Researcher: The target is a bacterial ADP-dependent (S)-NAD(P)H-hydrate dehydratase.

Target sequence: MKQVTTVLKCLINNPNTAFVIDADALNLLSKYENPFIHIPKDSILTPHPKELQRLIGDWKDDFEKIEKVRAITVKYEINILIKGAYTASILSDGNCYFNSTGNWGMATAGSGDTLSGILVSLLGQGYSSHEACLLGTYLHGLAGDLATEKIHPHSLVASDISNFISAAYCDLTK

Starting minibinder: MFRLISVDIDKHGLTVTVVHKDDPEGRENKLLFVKKGDRYIPAHVYMNYLTGSDFLVATARRMRGMTAEEIKELAKEVFDNN

Predicted starting complex, target first:
Amino acid sequence: MKQVTTVLKCLINNPNTAFVIDADALNLLSKYENPFIHIPKDSILTPHPKELQRLIGDWKDDFEKIEKVRAITVKYEINILIKGAYTASILSDGNCYFNSTGNWGMATAGSGDTLSGILVSLLGQGYSSHEACLLGTYLHGLAGDLATEKIHPHSLVASDISNFISAAYCDLTK
Amino acid sequence: MFRLISVDIDKHGLTVTVVHKDDPEGRENKLLFVKKGDRYIPAHVYMNYLTGSDFLVATARRMRGMTAEEIKELAKEVFDNN
């Protein structure tokens, strides 16, 4: 339980900082009676389905899974990205987005660490957590498309996506 | 299964708005595309009614690299107009 105590102390000691919480940290948090209560607002959790099951228990179908997750994101003001063939971003305002970049190869690599690194980088650049979730999943899938289709990397224009997010997605969130 | 509501275009992107026929509240779902020149790349599907996400994501991926006119044509083919 020393590792669990250390993770919890880090979250409690930094209540005004959004975290990206992945992998072993999610599994350690799932051992608490209430895994979410000490998670700072606007944090981003990136469980794959097995990690999600440990956090929230069982579900009968995808509808119940997403509804359970949405109840948590709204209640605790956090973001949960359910990794899979189409990463589902369930945001703190209750909005649900399914990523459309990437391909079936991304599904097998969808548990990879690169998404978490992208999210951390975007937060460090000053993007909001909602922007980081949407831009990060888009870029993660697009990088996989580029690797598959051999598209040159500098054709990626993150500013175009950020502008579209600000213009189009803000209407959905405001 | 889905009814086409609109295809909206601005300087940043394109949005295809659809409603699931079985949703008693008629909530709008949106296929969101980023503009790249005169063509569009799918980004996300926004789901208000959480049924049929696989179909909408697959449809958005079929529209990758299409012009606005091609997207409108495919949307009319795939989704009911009423």
């Amino acid at each position: 339980m020393k590792q669990v105590t250390t993770v919890l102390k880090c979250l409690i000691n930094n209540p005004n900082t959004a975290f990206v919480i992945d992998a072993d940290a999610l599994n350690l948090l799932s051992k608490y009676e209430n895994p979410f209560i000490h998670i700072p607002k606007d944090s981003i959790l990136t469980p794959h389905p097995k990690e999600l099951q440990r956090l929230i228990g069982d579900w009968k179908d995808d509808f119940e899974k997403i509804e359970k997750v949405r109840a948590i994101t709204v209640k605790y003001e956090i973001n949960i990205l359910i990794k899979g063939a189409y990463t589902a971003s369930i945001l703190s305002d209750g909005n649900c987005y399914f990523n459309s970049t990437g391909n079936w190869g991304m599904a097998t690599a969808g548990s990879g660490d690169t998404l978490s690194g992208i999210l951390v980088s975007l937060l460090g650049q000053g993007y909001s957590s909602h922007e980081a979730c949407l831009l990060g999943t888009y870029l993660h899938g697009l990088a996989g498309d580029l690797a598959t289709e051999k598209i040159h990397p500098h054709s990626l224009v993150a500013s175009d996506i950020s502008n579209f997010i600000s213009a189009a997605y803000c209407d959905l969130t405001k | 299964m889905f009814r086409l509501i609109s295809v909206d275009i601005d300087k940043h992107g394109l949005t295809v708005t659809v409603v699931h026929k079985d949703d008693p509240e008629g909530r709008e779902n949106k296929l969101l595309f980023v503009k790249k020149g005169d063509r569009y790349i799918p980004a996300h599907v926004y789901m208000n009614y959480l049924t049929g996400s696989d179909f909408l994501v697959a449809t958005a991926r079929r529209m990758r690299g299409m012009t606005a006119e091609e997207i409108k044509e495919l949307a009319k083919e795939v989704f009911d107009n009423n």

Modeller: Every structure and outcome here is a computed prediction, with no binding measurements behind it.

Researcher: The first round makes the binder swaps His12Tyr, Lys36Arg and Ala43Pro. Upgrade or downgrade?

Modeller: A large predicted downgrade, so the starting design remains the template. His12 lies against target Asn163, Phe164 and Ala167, whereas tyrosine finds no stable partner. Arg36 reaches target Asp171 and Lys174, and Pro43 still hydrogen-bonds to target Ser100, but the binder shifts. Proline may strain the fourth strand, which pairs with a target strand, though no swap is isolated.

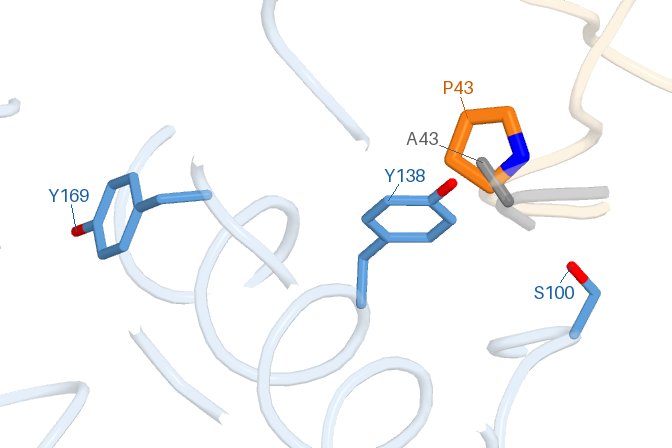
Ala43Pro near target Ser100, Tyr138 and Tyr169, with the old side chain gray, the new one orange and target residues blue. In every panel, a dashed line is a polar contact in that particular model; the description keeps to bonds found in a majority of the models.

Researcher: Is the binder improved by Val45Tyr, Tyr46Leu and Met47Val?

Modeller: It appears not; predicted binding worsens. These fourth-strand swaps preserve the backbone bonds to target Phe98 and Cys96, and Tyr45 adds packing. However, Leu46 cannot form tyrosine's hydrogen bond to target Asn95, and it loses target Leu172. The binder moves, drawing its His44 and Ser53 off target Phe98, so backbone pairing alone seems insufficient.

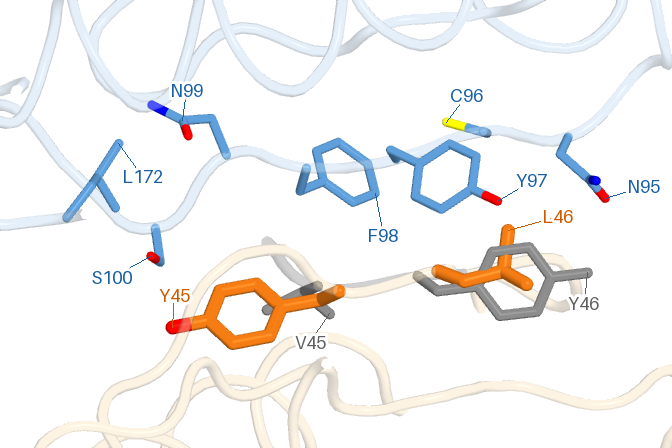
Tyr46Leu and Val45Tyr beside target Asn95, Tyr97, Phe98 and Ser100.

Researcher: Would Pro42His tighten or loosen the grip?

Modeller: Loosen it sharply, by prediction. Pro42, on the same strand, only grazes target Ser100, Thr101 and Tyr138. With histidine, the binder cannot be placed reliably. The larger ring may not fit, or proline's rigidity may be missed.

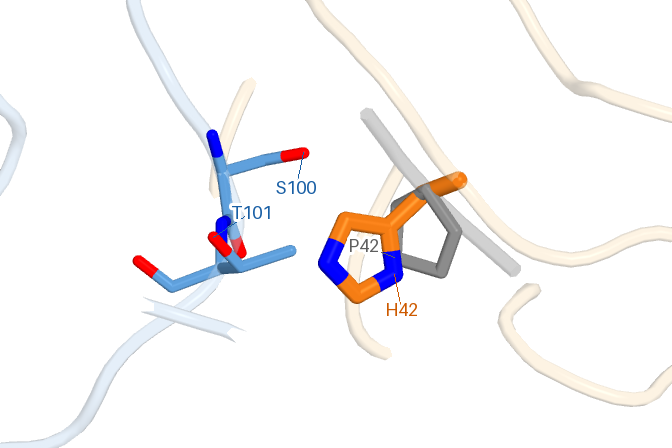
Pro42His near target Ser100 and Thr101.

Researcher: What's the binding verdict on Phe33Tyr?

Modeller: Unfavorable: weaker predicted binding. Neither ring holds a lasting target contact from this third-strand position. Elsewhere, binder Leu32 and His44 lose target Tyr169, but the contacts don't reveal why an added hydroxyl would cause that.

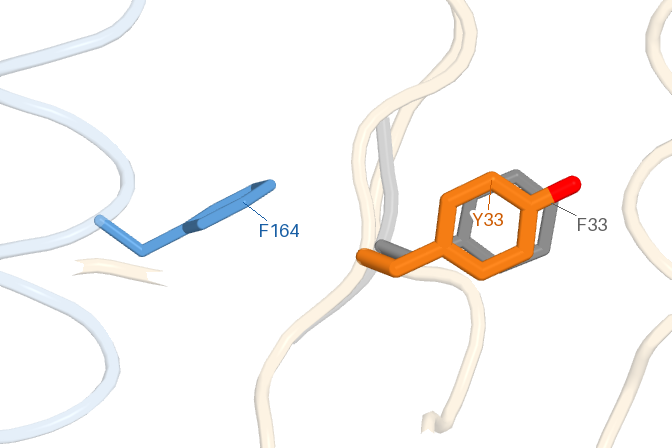
Phe33Tyr with target Phe164.

Researcher: How do Pro42Asp, Leu50Ile and Arg61Gln affect the bound state?

Modeller: Its predicted stability is essentially unaltered. Asp42 gains a hydrogen bond to target Ser100. In a loop, Ile50 keeps target Phe63 and Ile66 but loses Cys96. On the helix, the shorter Gln61 retains arginine's bond to the target Ser100 backbone while giving up Thr101 and Tyr86. Gains and losses may cancel, and the template stays.

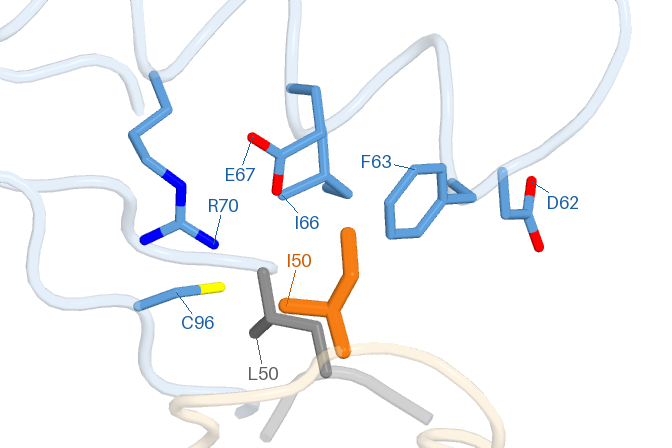
Leu50Ile among target Phe63, Ile66 and Cys96.

Researcher: Is binding lower or higher after Lys35Arg and Lys36Arg?

Modeller: Higher, in the prediction, and this becomes the template. Both third-strand positions keep their positive charge, and neither engages the target consistently before or after. The contacts leave the gain unexplained.

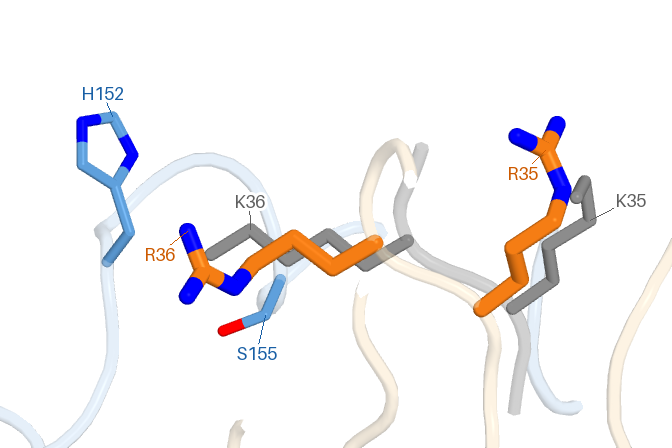
Lys35Arg and Lys36Arg near target His152 and Ser155.

Researcher: Are Glu28Gln, Ala43Pro and Val45Met an upgrade or a downgrade?

Modeller: A steep predicted downgrade, with no trustworthy binding position. Glu28 is a loop residue without a regular target partner, while Ala43 and Val45 make backbone bonds to target Ser100 and Phe98. Both rounds containing Pro43 fare badly, which casts suspicion on it without proving it responsible.

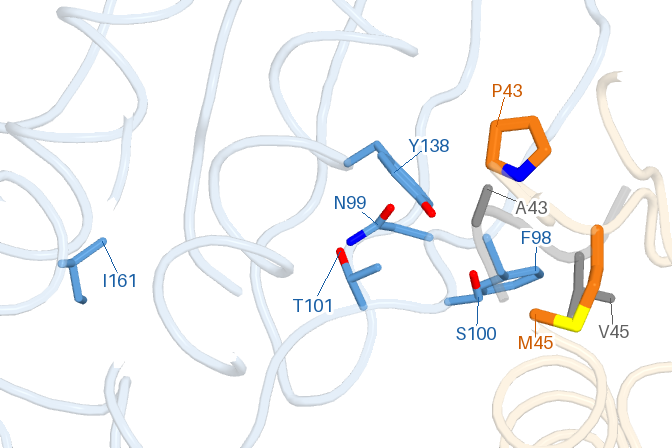
Val45Met and Ala43Pro beside target Phe98, Ser100 and Tyr138.

Researcher: Do His12Asp and Val34Asn improve the binder?

Modeller: It appears not; predicted binding hardly changes. Asp12 gives up histidine's loop contacts with target Asn163 and Phe164. On the third strand, Asn34 replaces valine's packing against target Tyr138 with a hydrogen bond. Either His12 contributes little or the new bond compensates.

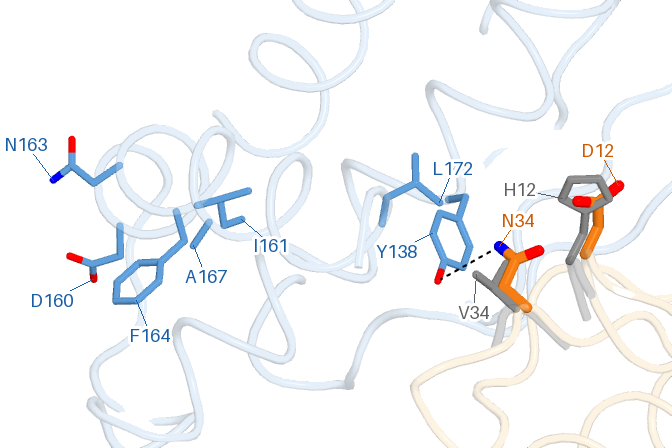
Val34Asn and His12Asp near target Tyr138, Asn163 and Phe164.

Researcher: Would Thr51Ile tighten or loosen the grip?

Modeller: Neither, the prediction suggests. Threonine in this loop has no lasting target contact, while the more hydrophobic isoleucine reaches target Phe63. Binder Arg64 gains a salt bridge to target Glu149, but binder Asp54 approaches the similarly charged target Asp62, perhaps offsetting the gains.

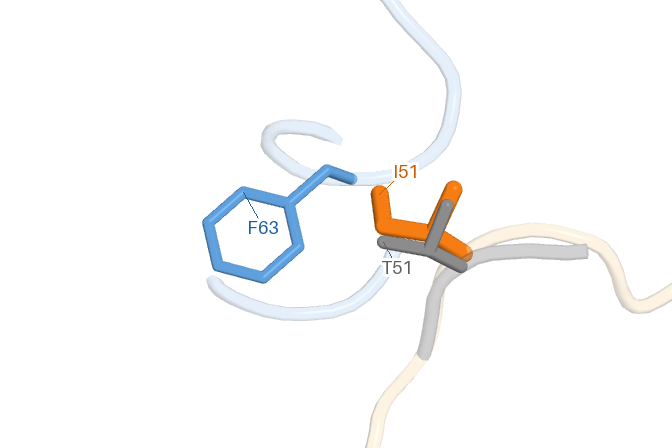
Thr51Ile beside target Phe63.

Researcher: What's the verdict on Tyr46Phe?

Modeller: Indifferent: no real change in predicted binding. Removing the hydroxyl costs the hydrogen bond to target Asn95, yet the ring still rests against target Asn95 and Tyr97. That bond therefore looks dispensable.

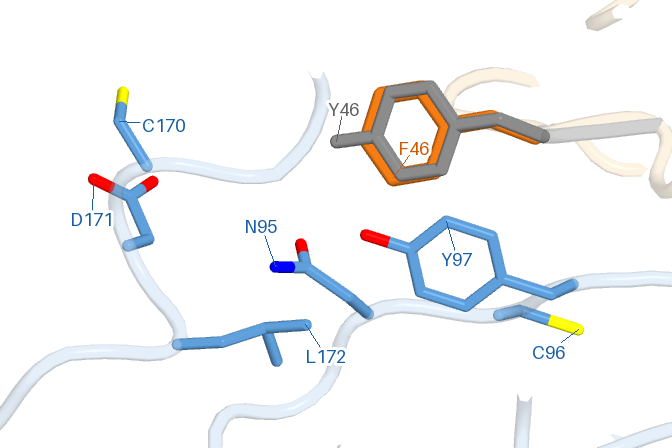
Tyr46Phe beside target Asn95 and Tyr97.

Researcher: How would you characterise the impact of Pro42Thr and Tyr46Met on the bound state?

Modeller: It is strongly destabilised in the model. Thr42 hydrogen-bonds to target Ser100, where proline only packs. Met46 touches target Asn95, Tyr97 and Leu172 but lacks the Asn95 bond. Binder Val34 and Asp54 lose target Tyr138 and Tyr86, respectively. Phenylalanine is tolerated at 46, whereas the leucine and methionine designs decline, suggesting that a flat aromatic ring matters, although both carry other swaps.

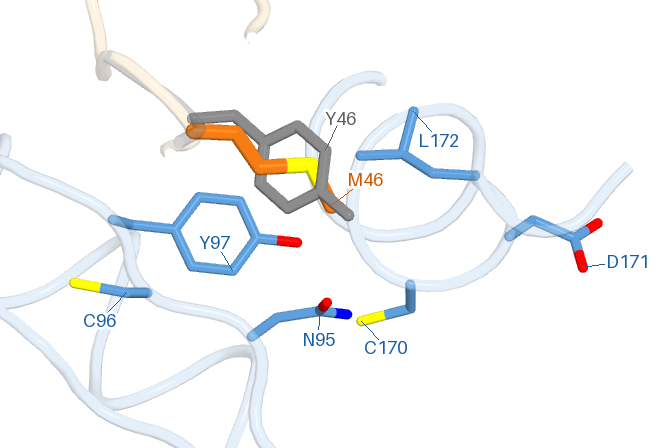
Tyr46Met near target Asn95, Tyr97 and Leu172.

Researcher: Is binding lower or higher with Asp22Lys, Val34Thr and Ala60Ser?

Modeller: Predicted binding is higher, and all three enter the template. Threonine, shaped like valine, keeps the packing on target Tyr138, adds a hydrogen bond to it and touches target Phe164. On the helix, Ser60 bonds to target Ser100, which alanine merely brushes. Loop position 22 has no stable target contact either way. The two small hydroxyls plausibly help, but their shares can't be separated.

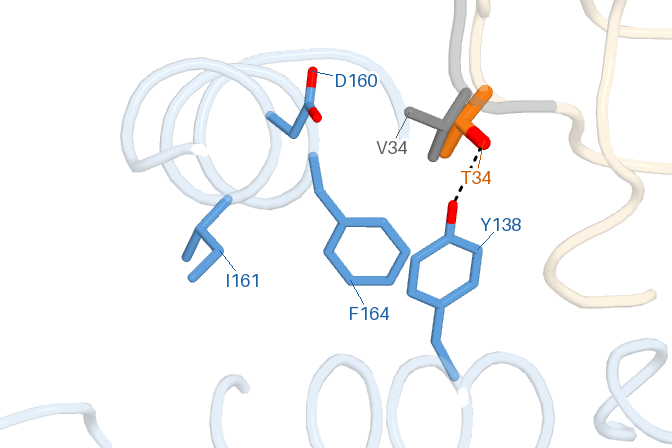
Val34Thr near target Tyr138 and Phe164.

Researcher: Is Ser53Pro an upgrade or a downgrade?

Modeller: A predicted upgrade, giving a new template. Proline gives up serine's hydrogen bond to target Tyr86 and stays against target Phe98. Its nonpolar ring may suit that aromatic neighbor, and near the start of the helix its rigidity may help preset the bound shape.

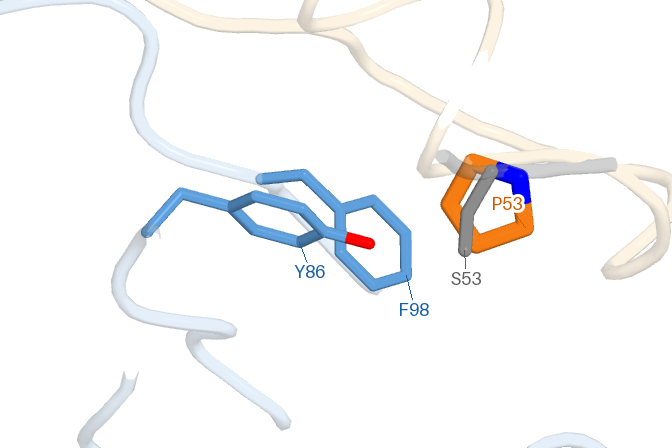
Ser53Pro beside target Tyr86 and Phe98.

Researcher: Is the binder improved by Ala43Gly?

Modeller: It appears not; the prediction is about level. Glycine loses alanine's packing on target Tyr138 and a backbone bond to target Asn99, but still pairs with target Ser100. The methyl group seems optional.

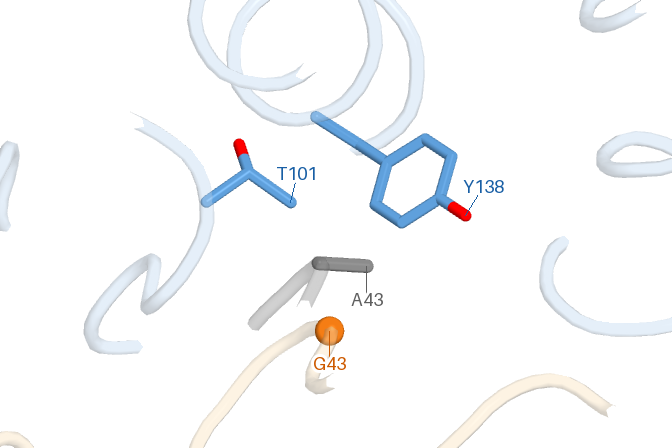
Ala43Gly near target Thr101 and Tyr138.

Researcher: Would Ala43Ser tighten or loosen the grip?

Modeller: Likely neither, as modelled, so alanine stays. Serine keeps the bonds to target Asn99 and Ser100 and the packing on Tyr138, and also touches target Phe164. Several small residues apparently serve equally well here.

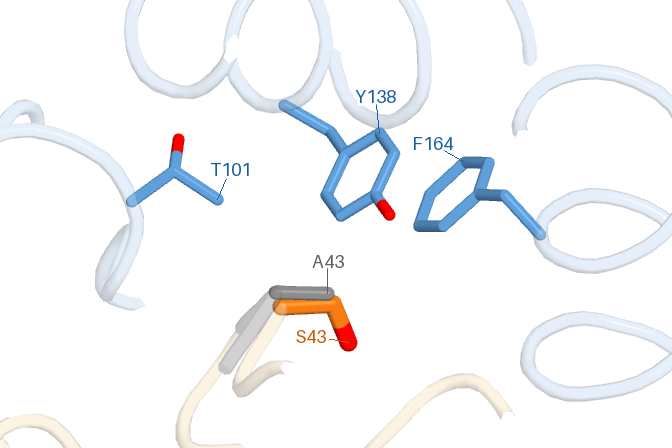
Ala43Ser near target Tyr138 and Phe164.

Researcher: What's the binding verdict on Arg36Trp and Arg61His?

Modeller: Unfavorable: much weaker predicted binding. Trp36 lies against target Ile151 and Leu156, where arginine only skims Leu156. His61 touches target Trp104, but of arginine's bonds to the target backbone at Ala85, Ser100 and Thr101, it keeps only Ser100. Lost reach could matter, but the earlier Gln61 design holds level, so histidine's shape or the bulky tryptophan may be responsible.

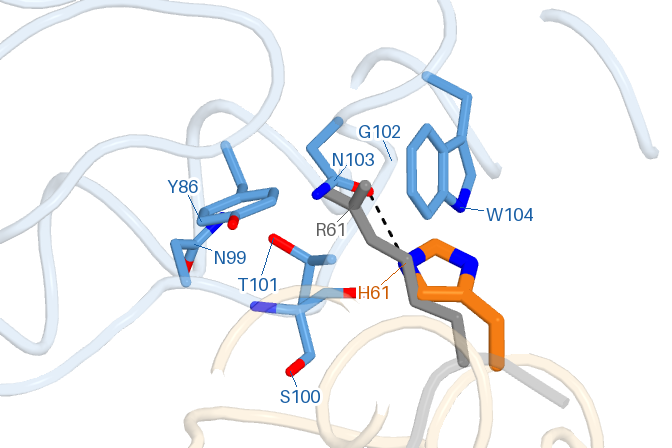
Arg61His near target Ser100, Thr101 and Trp104.

Researcher: How do Arg36Pro and Asp54Tyr affect the bound state?

Modeller: It is predicted to be greatly destabilised. Pro36 rests on target Leu156. On the helix, Tyr54 removes the like-charge pairing with target Asp62 and packs against target Asp62, Tyr86 and Phe98, but forfeits aspartate's hydrogen bonds to Tyr86. Those bonds may outweigh the repulsion, or proline may distort the third strand.

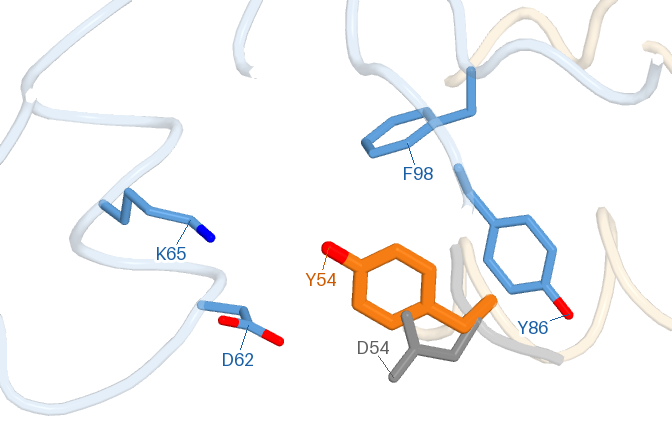
Asp54Tyr among target Asp62, Tyr86 and Phe98.

Researcher: Which design is best overall?

Modeller: The template carrying Asp22Lys, Val34Thr, Lys35Arg, Lys36Arg, Ser53Pro and Ala60Ser. Its modelled interface is confident, and its predicted binding is far better than the starting design's.

Final sequence: MFRLISVDIDKHGLTVTVVHKKDPEGRENKLLFTRRGDRYIPAHVYMNYLTGPDFLVATSRRMRGMTAEEIKELAKEVFDNN

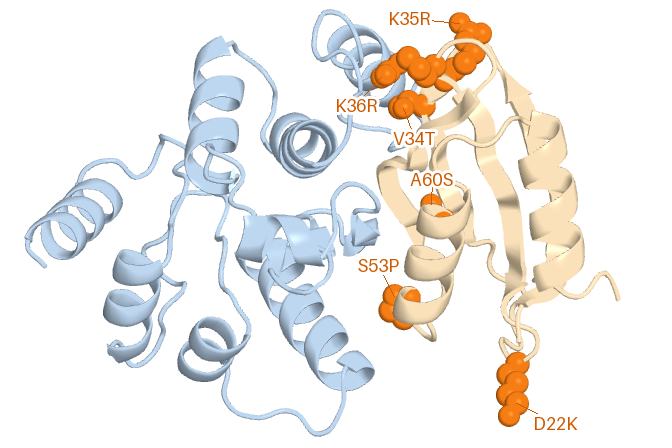
The final complex, with the target pale blue, the binder pale orange and side chains that differ from the start as orange spheres.

Researcher: What does this target want from a binder?

Modeller: The predictions favor a strand whose residues 43, 45 and 47 pair with the target backbone at Ser100, Phe98 and Cys96. They favor a small residue at binder position 43 and an aromatic ring at 46 against target Tyr97. Binder His44, never varied, sits against target Tyr97, Asn99 and Leu134, while hydrophobic Leu50 covers target Phe63.

Around that strand, the best design puts Thr34 against target Tyr138, Pro53 against Phe98, and Ser60 within bonding distance of Ser100. It retains Asp54 for target Tyr86, Arg61 for the backbone around target Ser100, and Arg64 for target Asp145. Arginines at binder positions 35 and 36 are favored together, for unclear reasons.

The predictions argue against histidine at binder position 42 and tyrosine at 33. Less certainly, because the swaps come in groups, they discourage proline at 43, nonaromatic residues at 46, tryptophan or proline at 36, tyrosine at 54 and histidine at 61. Extra hydrophobic contact alone does not reliably improve predicted binding.